User: The target is the energy transducer TonB from an unclassified Flavobacterium.

Target sequence: MYYNERADIKSEFPGGAEALERFIKENYKNPKTEITGRIHIGFVIEKDRTLSDIKVLGDMDHRAEAIQVLKISPKWTPAKIKNNPVRVVYTLPIAIN

Starting minibinder: MSKKKKHKHKHGKKHGHKIVIEFPEEVYDFGPWGGMIEQALESFEERLEKMTTKQLRKALKDAKEDLEEAEDPDERRFYREAIKAVREELKERQ

Predicted complex (target, then binder):
Amino acid sequence: MYYNERADIKSEFPGGAEALERFIKENYKNPKTEITGRIHIGFVIEKDRTLSDIKVLGDMDHRAEAIQVLKISPKWTPAKIKNNPVRVVYTLPIAIN
Amino acid sequence: MSKKKKHKHKHGKKHGHKIVIEFPEEVYDFGPWGGMIEQALESFEERLEKMTTKQLRKALKDAKEDLEEAEDPDERRFYREAIKAVREELKERQ
């Protein structure tokens, strides 16, 4: 398994980074936490383009919301090395205001 | 937390070779999530420097609660290190 940035063809959210930002803004509801800062969401993009192995660092109050948003994500484009689909790790930082 | 050497058998190797990180070698202490954990800890530590002592005590309580709730080994590792970082910051303010 590779980090996404090491793939020859990187996995992307359908529509690219702008679409991903819009998807997060539309679907991620800020829990009632009093801390501000950044959480880090990590997950595996599988060869079949589903998302698995979700981890949330920074505040457990955000974990359930982060998992719910990722569960409704469309399939990401497959990451490839030498034209072969590979599993990749993706890290998504989210600012909490 | 210091980022001391977290790598016992690290790698640092250099590059050039093979695909370095692989799930095949899950014997590594940090596994494939080590980089994310380190980035999250760095972000957390930056926030601690801006907190008052009262905020740090709350951050310590919150991190302990998060550790009790976390079941994932990598999440648990993050919260253990976060607790250490808050304790060290509180000690520096004595």
């Amino acid at each position: 398994m590779y980090y996404n940035e090491r793939a020859d063809i990187k996995s992307e959210f359908p529509g690219g980074a702008e679409a991903l930002e819009r998807f997060i803004k539309e679907n991620y509801k800020n829990p009632k936490t009093e801390i501000t800062g950044r959480i880090h969401i990590g997950f595996v993009i599988e060869k079949d383009r589903t998302l698995s192995d979700i981890k949330v660092l920074g505040d457990m109050d955000h974990r359930a919301e982060a998992i719910q948003v990722l569960k409704i994500s469309p399939k990401w484009t497959p990451a490839k090395i030498k034209n072969n689909p590979v599993r990749v790790v993706y890290t998504l930082p989210i600012a909490i205001n | 937390m210091s980022k001391k050497k977290k790598h016992k058998h690290k790698h640092g190797k250099k590059h050039g070779h093979k695909i370095v990180i692989e799930f095949p070698e899950e014997v590594y202490d940090f596994g494939p999530w080590g980089g994310m954990i380190e980035q999250a800890l760095e972000s957390f530590e930056e926030r601690l420097e801006k907190m008052t002592t009262k905020q740090l005590r709350k951050a310590l309580k919150d991190a302990k609660e998060d550790l009790e709730e976390a079941e994932d080994p990598d999440e648990r590792r993050f919260y253990r290190e976060a607790i250490k970082a808050v304790r060290e910051e509180l000690k520096e303010r004595q």

Model: Every structure and change in binding described here is a computed prediction, not a measurement.

User: Say we engineer Phe23→His + Glu75→Asn + Phe78→Leu into the binder. Phe23 has no steady contact, Glu75 pairs with target Arg63 and hydrogen-bonds to Val56's backbone, and Phe78 rests on target Leu57 and Gly58. Gain, loss, or no real change?

Model: A large predicted loss. No reliable binding arrangement emerges. Shortening two interface side chains together probably removes too much support.

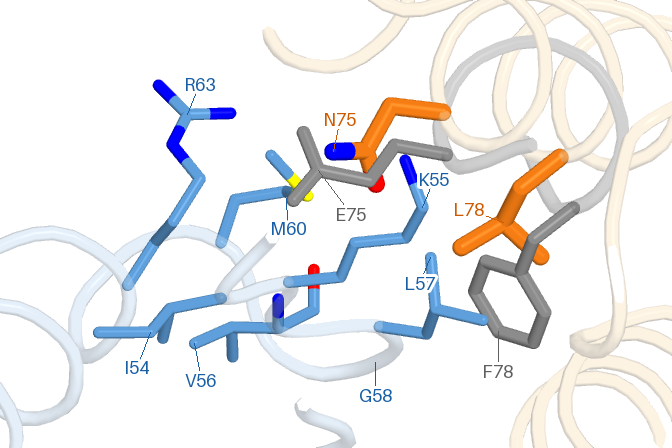
Glu75→Asn and Phe78→Leu near target Leu57 and Arg63, with old side chains gray, new ones orange and target residues blue. Here and below, any dashes link polar atoms that lie close in one sampled model; a bond that most other predictions lack is treated as absent in the text.

User: Quick check on Ser43→Asp, where serine only grazes target Arg38 and His40: gain, loss, or wash?

Model: A predicted gain, making this the parent. The binder shifts, and Asp43 packs against Arg38 and hydrogen-bonds to His40. A carboxylate likely suits this basic patch.

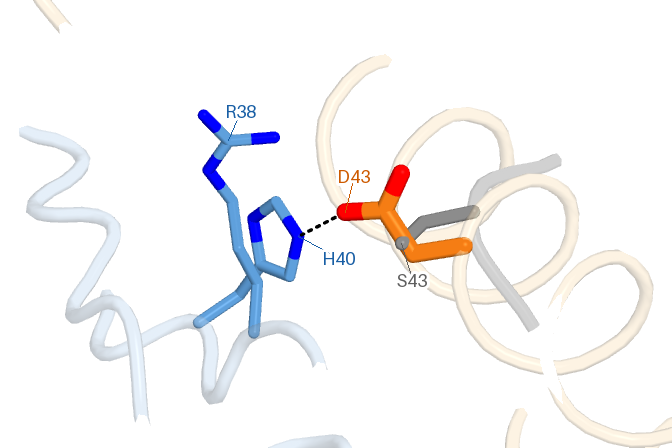
Ser43→Asp beside target Arg38 and His40.

User: Loop residue Pro32 touches target Met1. Does Pro32→Leu improve or worsen binding?

Model: It is predicted to worsen it. Leucine adds target Val89 and a backbone hydrogen bond to Tyr3, but the binder moves and its Glu75 stops packing against target Arg63. Proline's rigidity may help position the loop.

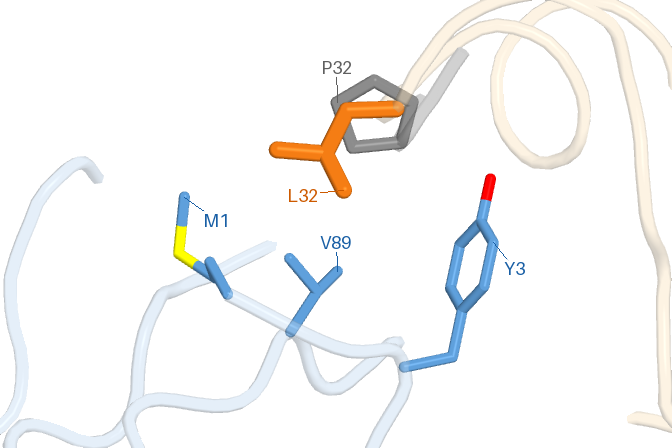
Pro32→Leu near target Met1, Tyr3 and Val89.

User: Say we make Glu75→Gln. Besides its Arg63 and Val56 bonds, the glutamate lies against target Lys55, Leu57 and Met60. Gain, loss, or no change?

Model: A predicted loss. Glutamine retains only the Val56 bond and Leu57 contact. It is nearly the same size, so the missing charge and Arg63 salt bridge are the likely cause.

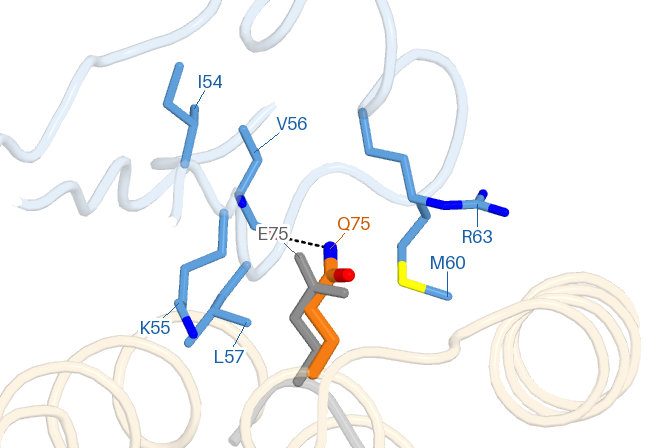
Glu75→Gln among target Val56, Leu57 and Arg63.

User: How about Gly35→Glu + Gln39→Glu + Phe78→Tyr? Gly35 has no stable partner, Gln39 touches target His40, and Phe78 covers target Leu57 and Gly58. Gain, loss, or wash?

Model: A loss, as modelled. In a shifted pose, Glu35 merely brushes target Tyr3, Glu39 loosens from His40, and Tyr78 keeps the same neighbors. Two charges may be added without useful partners, but no substitution is isolated.

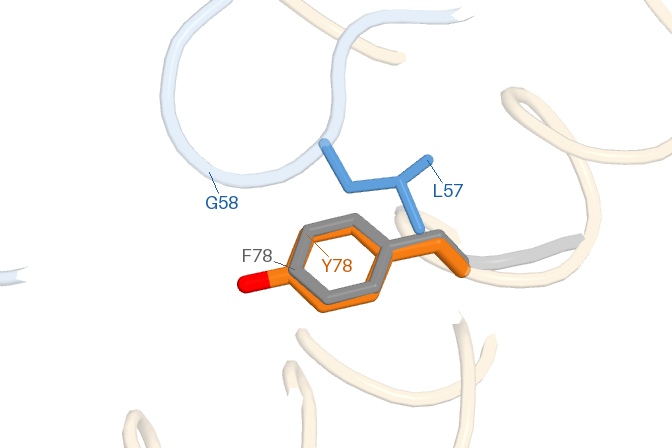
Phe78→Tyr against target Leu57 and Gly58.

User: Asp72 forms a salt bridge with target Lys55, close to target Asp53. Does Asp72→Glu improve or worsen binding?

Model: It sharply worsens predicted binding. The binder shifts, the salt bridge goes, and Glu72 presses on Asp53 as well as Lys55. The extra methylene seems to carry the charge away from its partner and toward another acid.

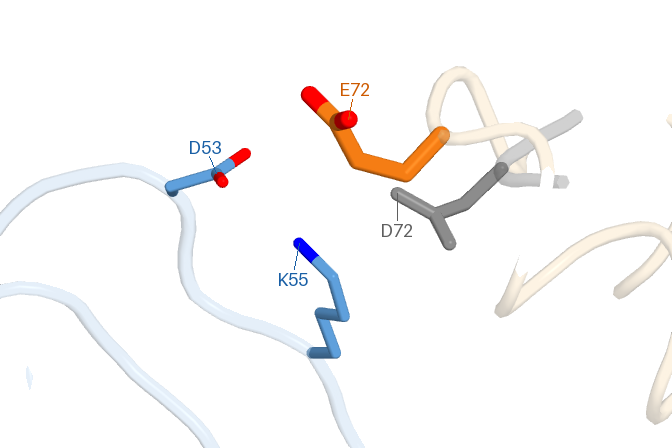
Asp72→Glu beside target Asp53 and Lys55.

User: Say we introduce Gly35→Glu + Met36→Phe + Asp66→Ser. Gly35 is unengaged, and Met36 lies on target His40, Gly42, Lys55, Leu57 and Thr91. Asp66 contacts target Met60 near Asp59 and Asp61. Gain, loss, or no change?

Model: A predicted gain, and the new parent. As the binder resettles, Glu35 packs on target Tyr3 and pairs with Arg6. Phe36 gives up Lys55 but adds target Ile41 and Tyr3, the latter with a backbone hydrogen bond. Ser66 stays on Met60. Fuller packing, a new salt bridge and less acid repulsion could all contribute.

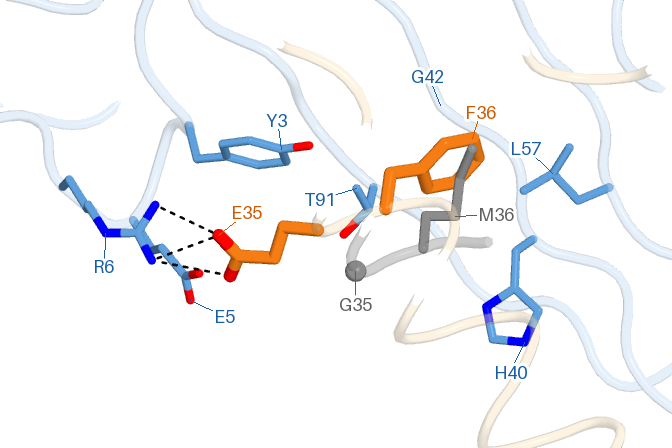
Met36→Phe and Gly35→Glu near target Tyr3, Arg6, His40 and Leu57.

User: Next is Glu69→Lys + Asp74→Val + Phe78→Tyr. Glu69 touches target Met60 near Asp61, Asp74 pairs with target Lys55, and Phe78 still covers Leu57 and Gly58. Gain, loss, or wash?

Model: A predicted wash, so the parent stays. Lys69 gains a salt bridge to Asp61, Val74 touches Lys55 without one, and Tyr78 packs as before. The traded bridges may cancel.

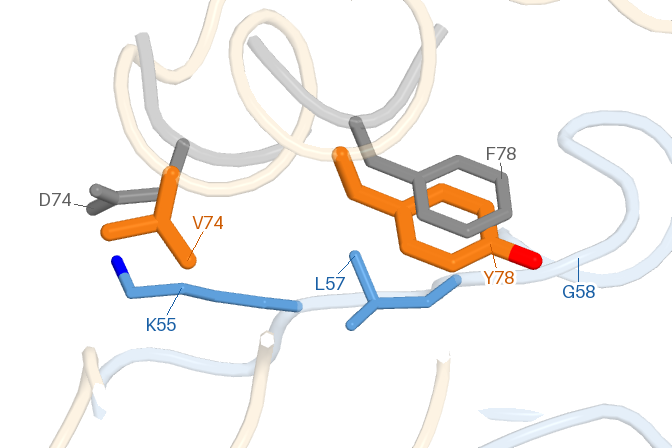
Phe78→Tyr and Asp74→Val near target Lys55, Leu57 and Gly58.

User: Does Gln39→Glu + Asp62→Ile + Phe78→Tyr improve or worsen binding? Gln39 now just skims target His40, Asp62 has no steady contact, and Phe78 is unchanged.

Model: It improves predicted binding and becomes the parent. Glu39 is unengaged, Ile62 meets target Asp59, and Tyr78 keeps Leu57 and Gly58. Binder Tyr79 also gains target Leu57 and a hydrogen bond to Val56's backbone. Removing an acid near Asp59 plausibly helps, though the credit cannot be divided.

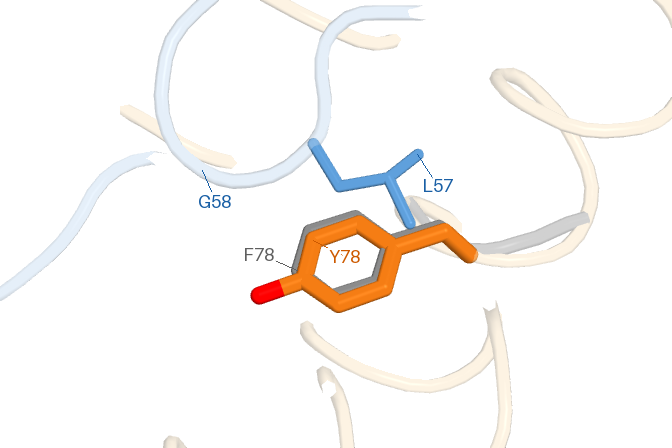
Phe78→Tyr over target Leu57 and Gly58.

User: Say we try Trp33→Glu + Ala70→Ile + Glu75→Ile. Trp33 spans target Gly42, Phe43, Val44, Asp53, Lys55 and Val89. Ala70 touches target Met60, and Glu75 holds Arg63 and Val56. Gain, loss, or no change?

Model: A large predicted loss, with the binder displaced. Glu33 finds no lasting partner, Ile70 only grazes Arg63, and Ile75 touches target Lys55 and Leu57 but makes neither polar bond. Two anchors have probably gone at once.

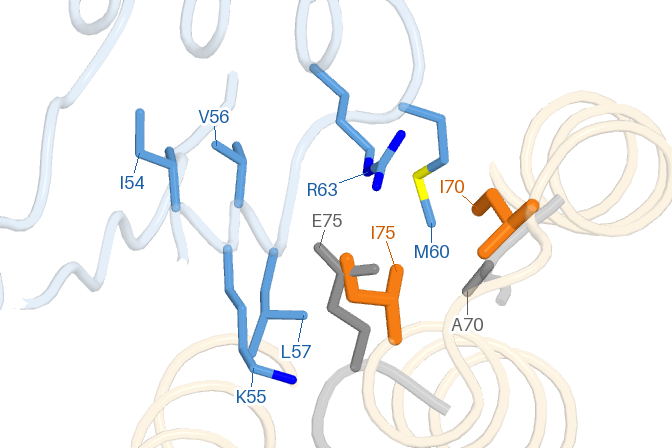
Glu75→Ile and Ala70→Ile near target Leu57, Met60 and Arg63.

User: Gain, loss, or wash for Gly16→Phe + Pro32→Tyr + Ala70→Asp? Gly16 has no steady contact, Pro32 engages target Met1 and Tyr3, and Ala70 sits against Met60.

Model: A large computed loss. Phe16 stays unengaged and Tyr32 keeps proline's contacts, but Asp70 and binder Ser66 both leave target Met60. Losing that packing may matter, as may losing proline's stiffness.

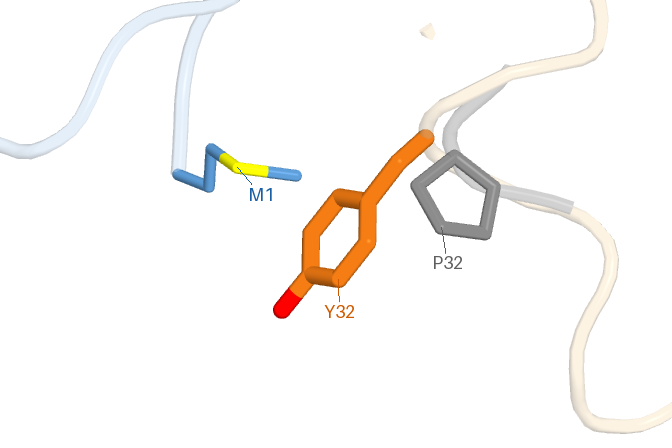
Pro32→Tyr beside target Met1.

User: Ala59, in a binder helix, makes no steady contact. Does Ala59→Val improve or worsen binding?

Model: It worsens it in the prediction. Valine reaches target Asp59, while binder Ser66 loses target Met60 and binder Phe36 stops packing on target Tyr3. The branched side chain may nudge the helices out of their fit.

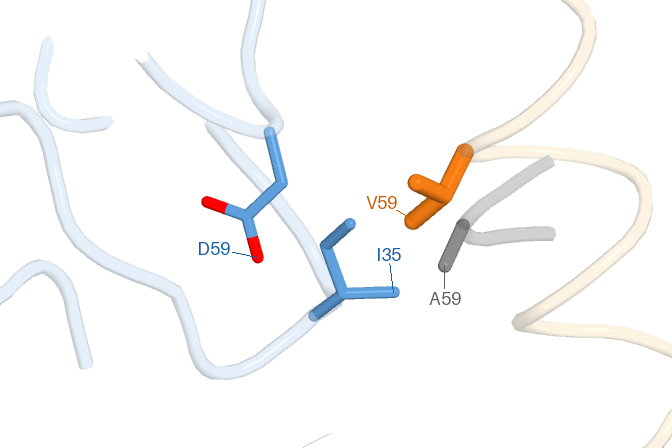
Ala59→Val near target Ile35 and Asp59.

User: Say we make Glu35→Gly + Phe36→Met + Ser66→Asn. Glu35 engages target Tyr3 and Arg6, Phe36 reaches from Tyr3 to Leu57, and Ser66 hydrogen-bonds to Met60's backbone. Gain, loss, or no change?

Model: A large predicted loss. The pose changes, Gly35 makes no steady contact, and Met36 trades target Tyr3 and Ile41 for Lys55. Asn66 keeps the Met60 bond, which points tentatively to the lost grip around Tyr3 and Arg6.

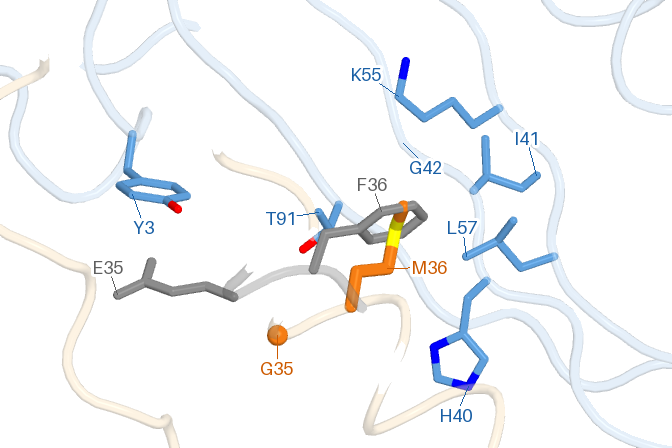
Phe36→Met and Glu35→Gly near target Tyr3, Ile41 and Leu57.

User: Quick check on Phe36→Met + Asp74→Tyr + Glu75→Asp. Phe36 holds target Tyr3, while the acids pair with target Lys55 and Arg63 respectively. Gain, loss, or wash?

Model: A large loss is expected. The binder shifts, Met36 again misses Tyr3, and Tyr74 disengages. Asp75 keeps the Arg63 bridge but loses its packing and the bond to target Val56, suggesting that reach matters alongside charge.

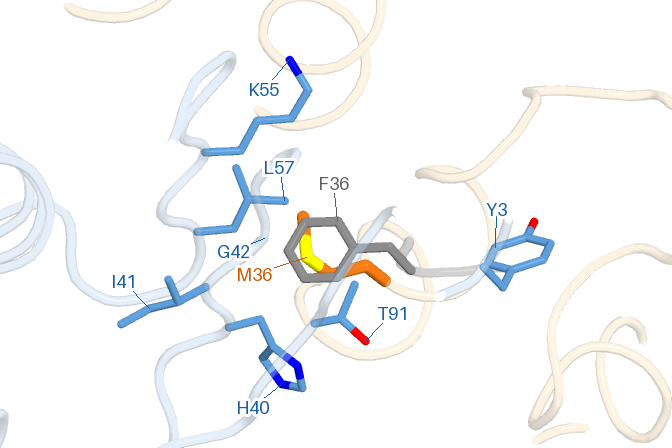
Phe36→Met among target Tyr3, His40, Lys55 and Leu57.

User: Does Gly34→Ala + Glu69→Leu + Glu75→Arg improve or worsen binding? Gly34 brushes target Tyr3, Glu69 touches Met60, and Glu75 pairs with Arg63.

Model: It greatly worsens predicted binding. Ala34 still only brushes Tyr3, and Leu69 leaves Met60. Arg75 keeps target Val56 and Leu57 but pairs with Asp61 instead, which apparently cannot make up for the lost contacts.

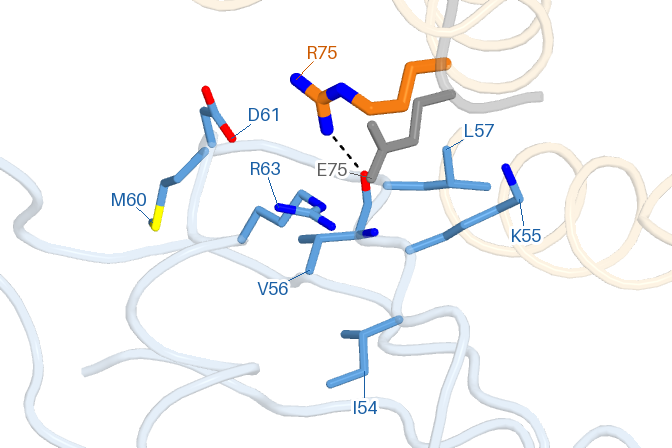
Glu75→Arg near target Val56, Asp61 and Arg63.

User: Say we engineer Glu35→Trp + Asp72→Lys + Tyr79→His. The acids pair with target Arg6 and Lys55 respectively, and Tyr79 hydrogen-bonds to the backbones of target Val56, Gly58 and Asp59. Gain, loss, or no change?

Model: A predicted loss. Trp35 keeps target Tyr3 but not Arg6. Lys72 pairs with target Asp53 yet sits near positive Lys55 and Arg63. Of the backbone bonds, His79 retains only Gly58. Each could contribute.

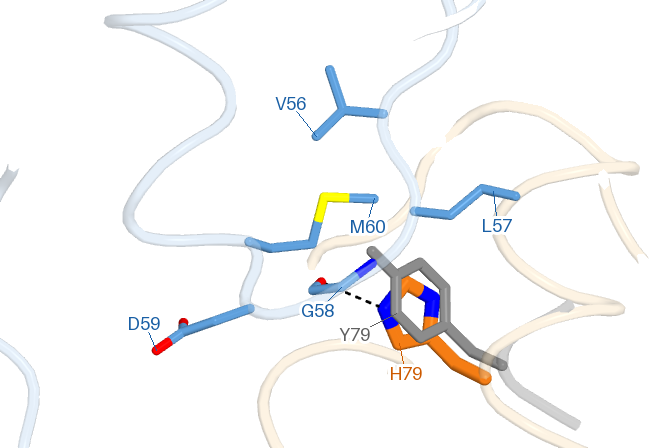
Tyr79→His along target Val56 to Met60.

User: Which design is best overall, and what does this target want?

Model: The best carries Gly35→Glu + Met36→Phe + Gln39→Glu + Ser43→Asp + Asp62→Ile + Asp66→Ser + Phe78→Tyr. It is predicted to bind far better than the start, with a confidently modelled interface.

Final sequence: MSKKKKHKHKHGKKHGHKIVIEFPEEVYDFGPWGEFIEEALEDFEERLEKMTTKQLRKALKIAKESLEEAEDPDERRYYREAIKAVREELKERQ

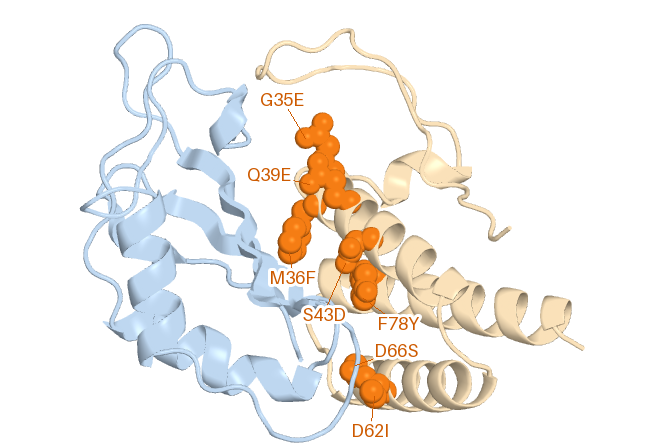
The final complex, with the target pale blue, the binder pale orange and substituted side chains as orange spheres.

The predictions favor aromatic binder residues on the target's strands: Trp33 over Val44 and Val89, Phe36 between Tyr3 and Leu57, and Tyr78 and Tyr79 around Leu57 and Gly58, with Tyr79 bonding to the backbone. These positions changed only in combinations, and there is no clear preference for tyrosine over phenylalanine at 78.

They also favor binder acids of the right length facing the target's basic residues: Asp43 at Arg38 and His40, Asp72 at Lys55, and Glu75 at Arg63, each supported by a single substitution. Glu35 at Arg6 is less certain, as are the uncharged Ile62 and Ser66 and the small Ala70 along the target's acidic Asp59–Met60–Asp61 stretch.

In the binder, they argue against neutralizing Glu75, lengthening Asp72, replacing Pro32 or enlarging Ala59, even when the new side chain adds a contact.